Q: The target is a DUF1285 domain-containing protein from Oceanospirillales.

Target sequence: MLNLESIGRELPPGQPFRRPPTERWQPEHCGDIDIRIDAQGQWFHEGLPIRRAGLLRLLASVLVREEGNYWLKTPVEKMRIQVDDAPFVVQELNRTDTGVAMVTNVGEVLALSSPWTLQEDPDGELRPWIALTDTLGARLSRNLFYHLSHEAVNQTPDASSGDILYWPAGGQQWPLGRL

Starting minibinder: MIDEPDKELLEILLKIFEYLPNEKEFREFLFKYEDVFKEFGEDVIDLMKKHGFSDEDIEEVKKVIKR

Computed backbone of the complex, before any changes:
């Protein structure tokens, strides 16, 4: 599991989100596939966990949000899936000189130089939302969120500003939610 | 032998792979997902034949599976 501070220099620098160019594809067919991404970032196909890491990376690479739905998109079809909260979940995070470096549940390594926002999760709790694209985002994993919250409260006594708890990184304040 | 749910997911891979526009993107895709091709082995080759991939493309994938 991620240790918040001890591995920051060991993580590779973030990378841009990679193609394929799904926006160029205009599939003729729309359908559904029995795939669900739960709030913890676990993928299920026909109710069973998808455990094959390479396949998960591929499926995630063609995941799009269009017309208010989430789809797995190919050049010839797009298939609606179910996403309970966010399609991606950050499982590891370290401070960098300018912000944070993150690793998602599908192995993508990303960097942010500006703080994420807060958006309500399905339980109505105001929680971090990391924008990966204009339409796709990520949550922090539950364990990561609690680690950051614990650090913010215990190691930064004035971490709150109003009723929002903040976590400091890269010379900036990263909002975690309401106490 | 792969079961039907795994085959459905592998079909998604092939629908992307089949429509890559050039040799460079074909090789990059094969390299990026070589672990998937290796894991499914002959099952992916059988599906590629059904999808009408060229003999040249199939041979490139076979080389990756054997490495």
């Amino acid at each position: 599991m991620l240790n918040l501070e001890s591995i920051g220099r060991e993580l590779p620098p973030g990378q841009p989100f990679r193609r394929p160019p799904t926006e160029r594809w205009q599939p003729e067919h729309c359908g559904d596939i029995d795939i669900r991404i739960d709030a913890q970032g676990q993928w299920f196909h026909e109710g069973l966990p998808i455990r094959r890491a390479g396949l998960l990376r591929l499926l995630a690479s063609v995941l799009v949000r269009e017309e208010g739905n989430y789809w797995l998109k190919t050049p010839v079809e797009k298939m609606r899936i179910q996403v309970d909260d966010a399609p991606f979940v950050v499982q590891e995070l370290n401070r960098t000189d300018t912000g944070v470096a993150m690793v998602t549940n599908v192995g993508e390594v990303l960097a942010l130089s500006s703080p994420w926002t807060l958006q309500e999760d399905p339980d109505g709790e105001l929680r971090p939302w990391i924008a990966l694209t204009d339409t796709l985002g990520a949550r922090l994993s539950r364990n990561l969120f609690y680690h950051l919250s614990h650090e913010a409260v215990n190691q930064t006594p004035d971490a709150s500003s109003g009723d929002i708890l903040y976590w400091p990184a890269g010379g900036q304040q990263w909002p975690l939610g309401r106490l | 032998m792969i079961d039907e749910p795994d085959k459905e997911l592998l079909e998604i891979l092939l629908k992307i792979f089949e429509y890559l526009p050039n040799e460079k993107e074909f090789r990059e895709f094969l390299f990026k997902y070589e672990d998937v091709f290796k894991e499914f082995g002959e099952d992916v080759i059988d599906l590629m034949k059904k999808h009408g991939f060229s003999d040249e493309d199939i041979e490139e994938v076979k080389k990756v599976i054997k490495r």

A: All structures and binding effects here are predictions from modelled interfaces, not measurements.

Q: What does Leu13Ile + Tyr19Asn + Tyr33Arg + Glu39Ala do to the binder?

A: The modelled interface deteriorates sharply, with no reliable placement. In the parent, the best design so far, first-helix Leu13 touches target Leu58, and Tyr19 covers Pro75 and Val76. Second-helix Tyr33 hydrogen-bonds to target Ser61, and Glu39 pairs with Arg52. Any of these changes could be responsible.

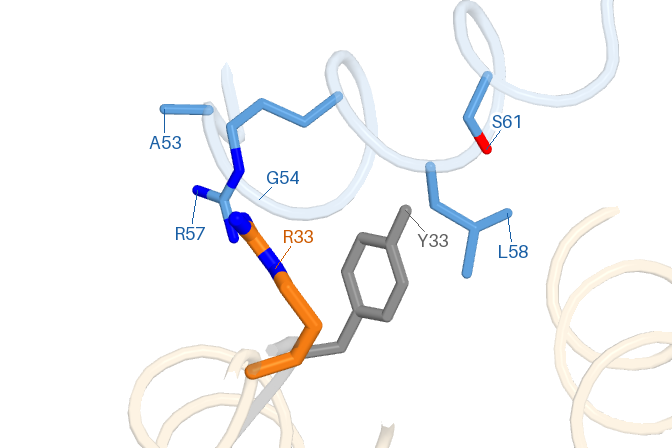
Tyr33Arg, overlaid on the parent's pose near target Arg57, Leu58 and Ser61, with the old side chain gray, the new orange and the target blue. Here and below, any dashes link polar atoms that lie close in one sampled model; the text counts only contacts that most of the models share.

Q: And Glu8Ala + Leu13Tyr + Tyr19Pro + Phe40Val?

A: It is expected to hurt badly, leaving the binding mode uncertain. Alanine cannot keep Glu8's hydrogen bond to target His45, proline may disrupt the first helix, and valine may not reach target Arg52 and Leu55 as second-helix Phe40 does.

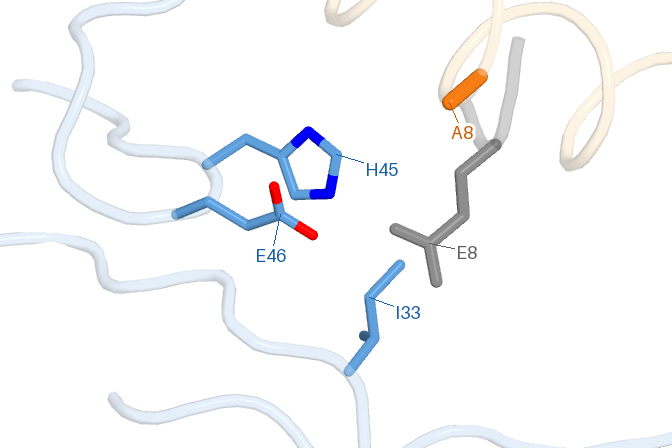
Glu8Ala beside target Ile33, His45 and Glu46.

Q: What about Pro5Ser + Lys32Glu?

A: The modelled interface improves, making this candidate the parent. Ser5, early in the first helix, still hydrogen-bonds to target His45. Second-helix Glu32 keeps a backbone hydrogen bond to target Arg57 and adds a salt bridge, so matching that positive charge plausibly helps.

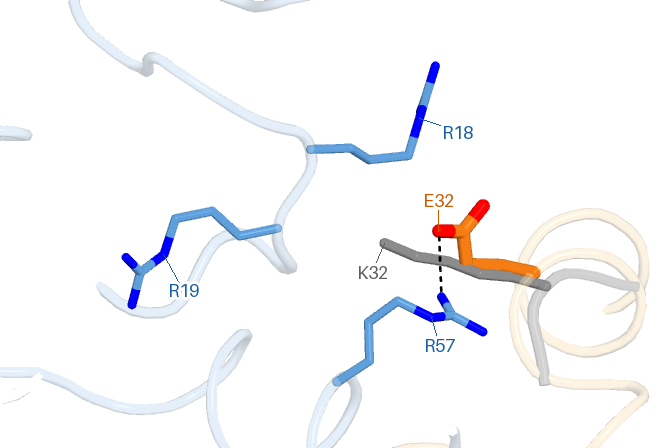
Lys32Glu with target Arg18, Arg19 and Arg57.

Q: How does Ser5Lys + Tyr19Leu fare?

A: A large deterioration is predicted, and no dependable pose emerges. Lysine may be too long beside target His45, or leucine may cover the target's Pro75–Val76 loop less well than a ring.

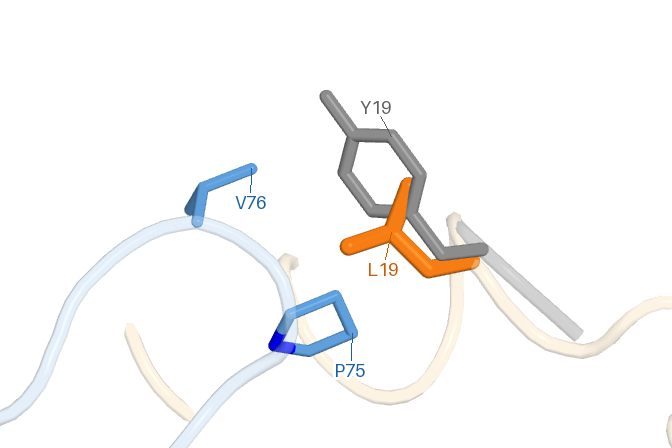
Tyr19Leu, overlaid on the parent's pose by target Pro75 and Val76.

Q: Lys7Glu + Glu8Ala + Leu13Met + Ile16Val?

A: These first-helix substitutions are expected to help, and they are carried forward. Ala8 gives up the hydrogen bond to target His45 but removes a negative charge near Glu46, perhaps easing repulsion. Met13 retains target Leu58, Val16 retains Trp25 and Thr74 but loses Val62, and Glu7 has no steady partner. Elsewhere, binder Glu28 gains a salt bridge to target Arg18.

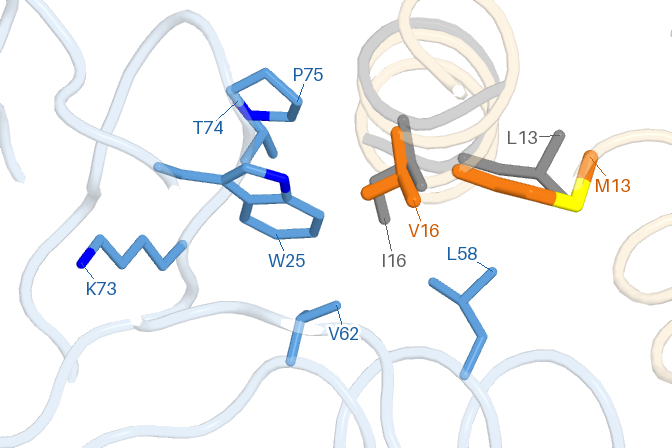
Ile16Val and Leu13Met among target Trp25, Leu58, Val62 and Thr74.

Q: What follows from Glu11Leu + Glu28Asp?

A: The modelled interface deteriorates greatly. Position 11 has no steady contact either way, but the shorter Asp28, in the second helix, loses the bridge to target Arg18. Binder Ile12 also leaves target Leu59, and Lys15 leaves Thr74 and Val76, apparently outweighing new contacts with target Pro20.

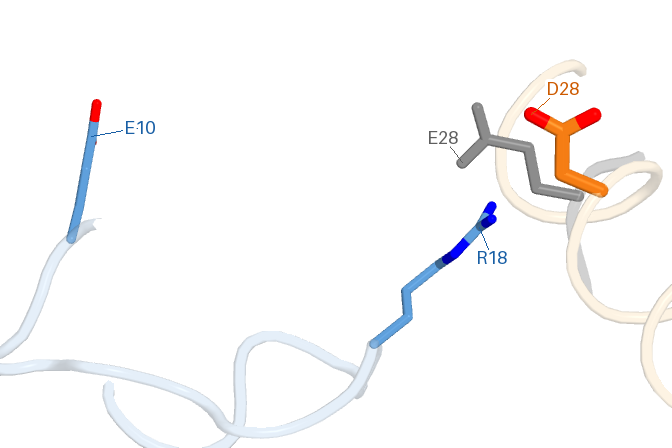
Glu28Asp near target Glu10 and Arg18.

Q: And Glu28Asp + Tyr33Arg + Glu34Ser + Phe37Leu, all in the second helix?

A: This is expected to hurt considerably. Arg33 still hydrogen-bonds to target Ser61 but lacks tyrosine's packing against Arg57 and Leu58. Binder Glu32 loses target Arg57, and Asp28 misses Arg18. Positions 34 and 37 stay off the interface.

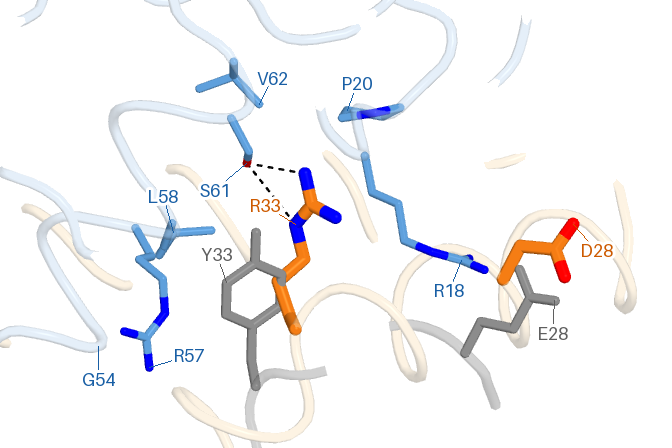
Tyr33Arg and Glu28Asp with target Arg18, Arg57, Leu58 and Ser61.

Q: What does Glu4Lys + Ser5Thr + Leu9Ile + Glu34Ser do?

A: It improves the modelled interface and becomes the parent. First-helix Lys4 forms a new salt bridge with target Glu46, while Thr5 adds packing to its His45 hydrogen bond; both may contribute. Ile9 keeps the hydrophobic target patch of Ile50, Leu55 and Leu59, and Ser34 makes no steady contact.

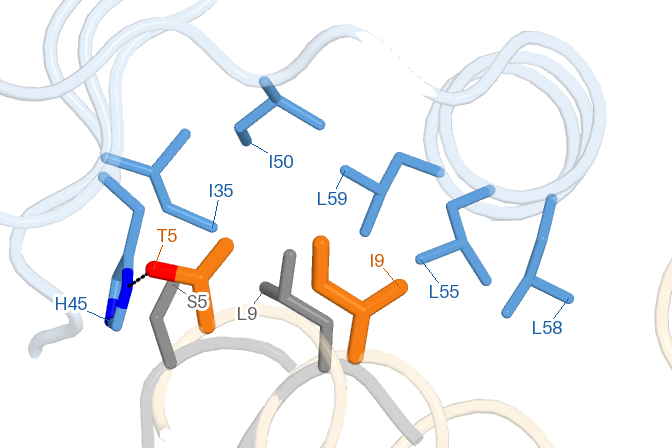
Leu9Ile and Ser5Thr against target His45, Ile50, Leu55 and Leu59.

Q: Met1Gly + Leu30Ile?

A: The pair is expected to hurt. Neither the binder's N-terminal residue nor second-helix position 30 steadily touches the target, before or after. Binder Glu32 loses its bridge to target Arg57, presumably indirectly.

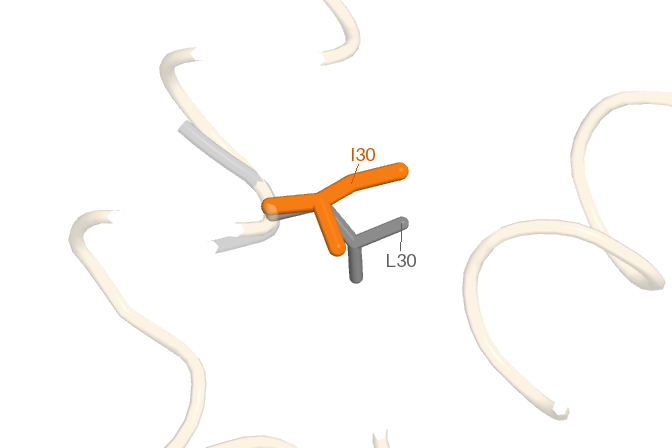
Leu30Ile, with no target residue close enough to draw.

Q: How about Lys15Tyr + Asp35Pro + Glu39Arg + Phe40Met?

A: The modelled interface deteriorates severely, and the binder cannot be placed reliably. These substitutions remove the charges that pair binder Lys15 with target Glu77, Asp35 with Arg57, and Glu39 with Arg52. Arg39 probably repels Arg52, and proline may distort the second helix.

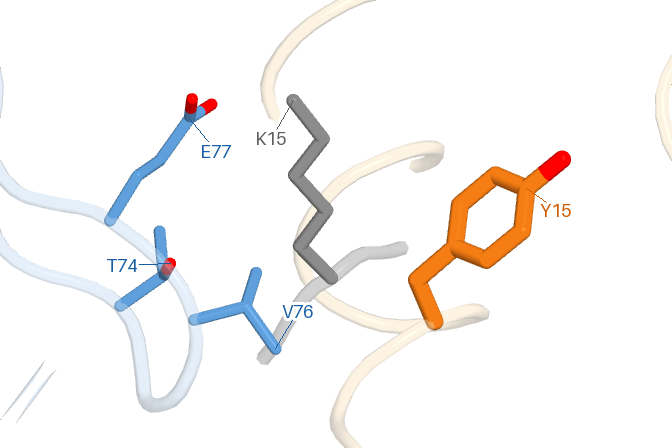
Lys15Tyr, overlaid on the parent's pose by target Thr74, Val76 and Glu77.

Q: And Ile9Leu + Met13Leu + Tyr19Phe + His51Glu?

A: It is expected to hurt greatly, though the contacts do not explain why. The first-helix positions keep their partners, Leu9 even adds target His45, and third-helix position 51 remains off the interface.

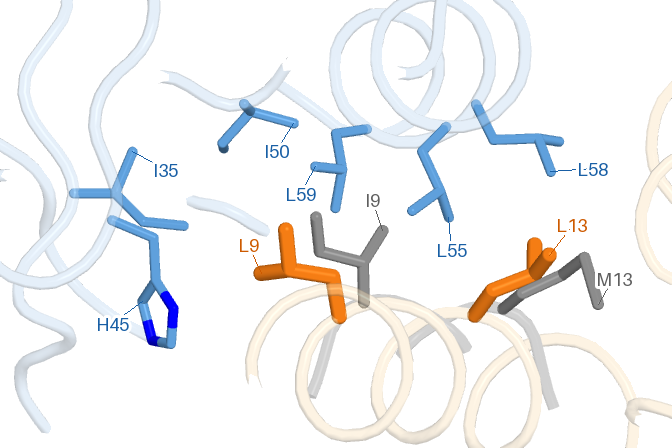
Ile9Leu and Met13Leu near target His45, Ile50, Leu55 and Leu58.

Q: What comes of Glu28Gln + Phe29Leu + Tyr33Ile + Val36Phe?

A: The modelled interface deteriorates steeply, with no trustworthy pose. Ile33 has no hydroxyl for target Ser61, and phenylalanine may be too bulky where second-helix Val36 meets target Gly54 and Leu55. Positions 28 and 29 have little target contact in this parent.

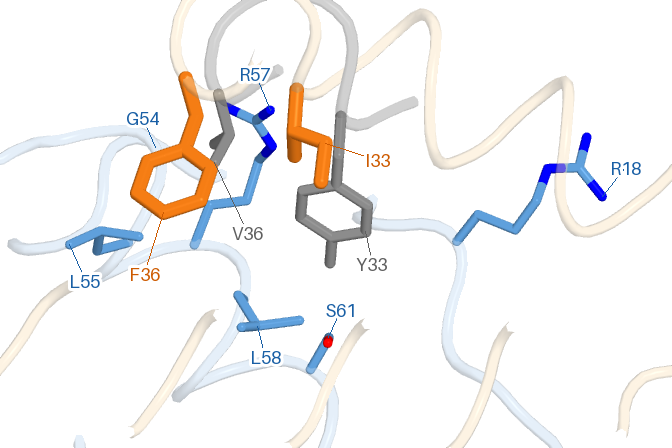
Tyr33Ile and Val36Phe, overlaid on the parent's pose by target Gly54, Leu55, Leu58 and Ser61.

Q: Lys15Gln + Phe40Leu?

A: Together they are expected to hurt substantially. Gln15 hydrogen-bonds to target Thr74 and Glu77 but, being neutral, forfeits the salt bridge. Leu40 keeps target Arg52 yet loses Leu55. Either lost charge or lost hydrophobic cover could matter.

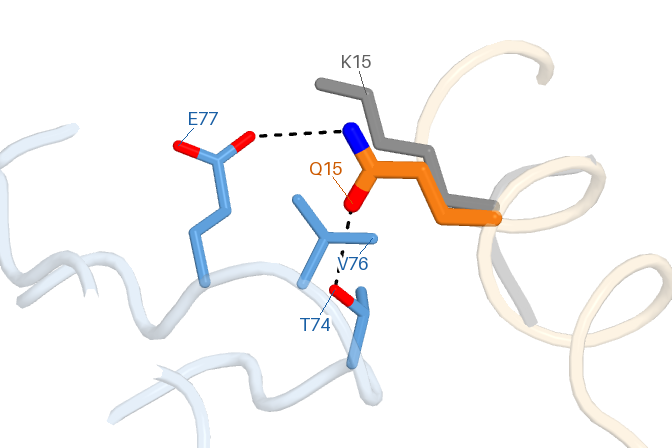
Lys15Gln beside target Thr74, Val76 and Glu77.

Q: What about Lys4Arg + Thr5Ser + Tyr19Val + Glu28Pro?

A: The modelled interface deteriorates markedly. Arg4 keeps the bridge to target Glu46 without the packing, and Ser5 still holds His45. The smaller Val19 loses target Val76, and binder Glu32 loses its Arg57 bridge, possibly because Pro28 disturbs their helix.

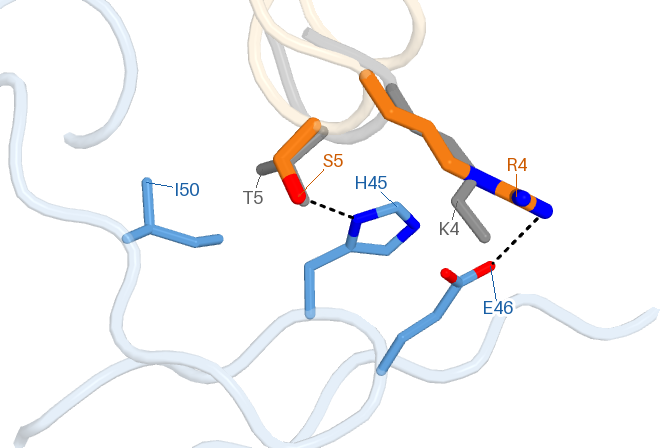
Thr5Ser and Lys4Arg with target His45, Glu46 and Ile50.

Q: And Ala8Val + Met13Leu + Val16Pro + Tyr19Gln?

A: This candidate is expected to hurt. The binder shifts, perhaps because proline bends the first helix. Pro16 trades target Trp25 and Thr74 for Pro75 and Val76, while Gln19 only grazes Val76. Val8 gains packing with target His45 and Leu13 keeps Leu58, but binder Ile12 loses target Met79.

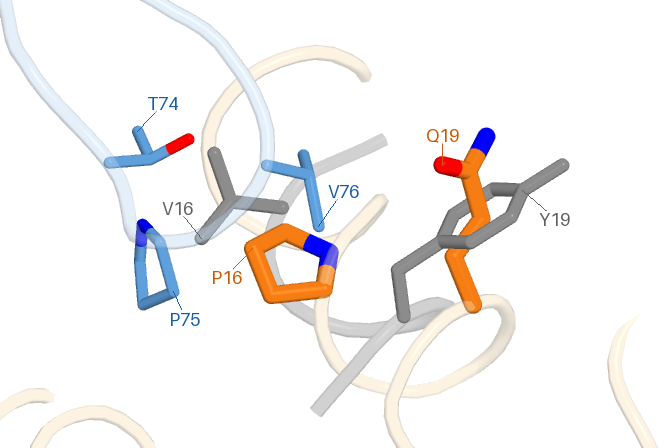
Val16Pro and Tyr19Gln near target Thr74, Pro75 and Val76, with the parent overlaid on the new pose.

Q: How does Asp6Leu + Leu10Ile + Tyr19His + Glu39Phe fare?

A: The modelled interface deteriorates heavily. Target Arg52 loses its salt bridges from both first-helix Asp6 and second-helix Glu39, and Phe39's packing against Arg52 and Leu55 seems a poor replacement. His19 retains tyrosine's partners, and position 10 loses only a marginal contact.

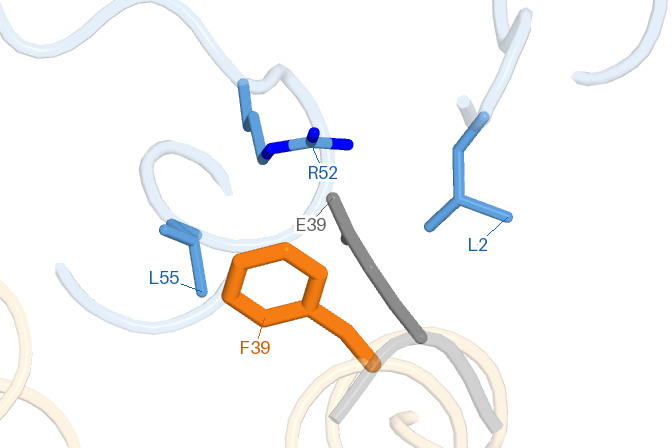
Glu39Phe near target Leu2, Arg52 and Leu55.

Q: Lys4Glu + Asp6Asn + Tyr19Phe + Phe40Leu?

A: It is expected to hurt badly, leaving the pose unresolved. Glu4 would put a like charge beside target Glu46, neutral Asn6 cannot form a salt bridge with Arg52, and Leu40 offers less hydrophobic surface.

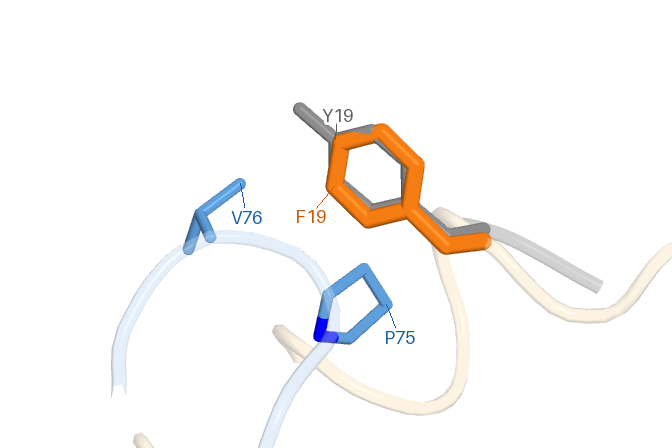
Tyr19Phe by target Pro75 and Val76.

Q: And Lys4Asp + Thr5Ser + Met13Leu + Tyr19Phe?

A: The modelled interface deteriorates sharply. Asp4 loses target Glu46, plausibly through repulsion, and Ser5 keeps only its hydrogen bond to His45. Leu13 and Phe19 retain their partners, while binder Glu39 loses its packing against target Arg52.

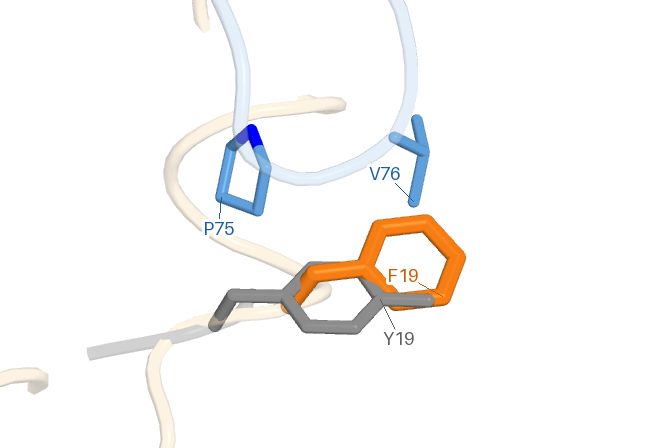
Tyr19Phe alongside target Pro75 and Val76.

Q: Which design is best overall?

A: The parent formed by Glu4Lys + Ser5Thr + Leu9Ile + Glu34Ser, which inherits the earlier improvements. Its interface is confidently modelled and predicted to be far better than the starting one.

Its sequence: MIDKTDEAILEIMLKVFEYLPNEKEFREFLFEYSDVFKEFGEDVIDLMKKHGFSDEDIEEVKKVIKR

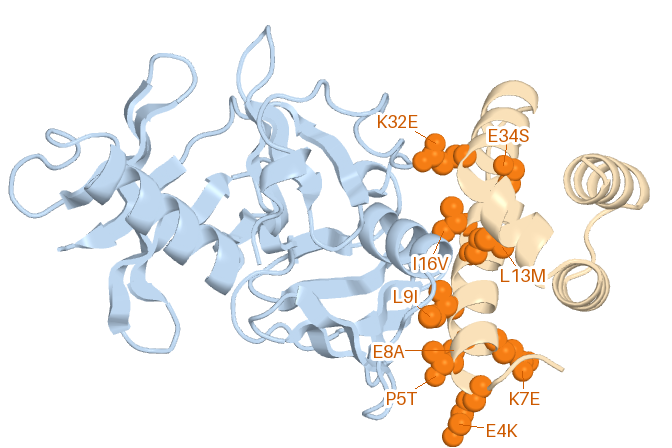
The final complex, with the target pale blue, the binder pale orange and side chains that differ from the start as orange spheres.

Q: What does this target want from a binder?

A: The predictions favor hydrophobic packing edged by complementary charges, though no substitution is isolated. Binder Ile9, Ile12, Met13, Val16, Val36 and Phe40 cover the target's nonpolar surface, including Trp25, Ile50, Leu55, Leu58, Leu59 and Met79.

Around it, they favor lysines at binder positions 4 and 15 for target Glu46 and Glu77, acids at 6 and 39 for Arg52, and acids at 32 and 35 for Arg57. Threonine at 5 suits target His45, with a small neutral residue at 8.

They also favor keeping binder Tyr19 on target Pro75 and Val76, and Tyr33 by Leu58 and Ser61: every candidate replacing either fares worse. Changes to avoid include neutralizing or reversing the paired charges, shrinking Phe40 and placing prolines within the helices.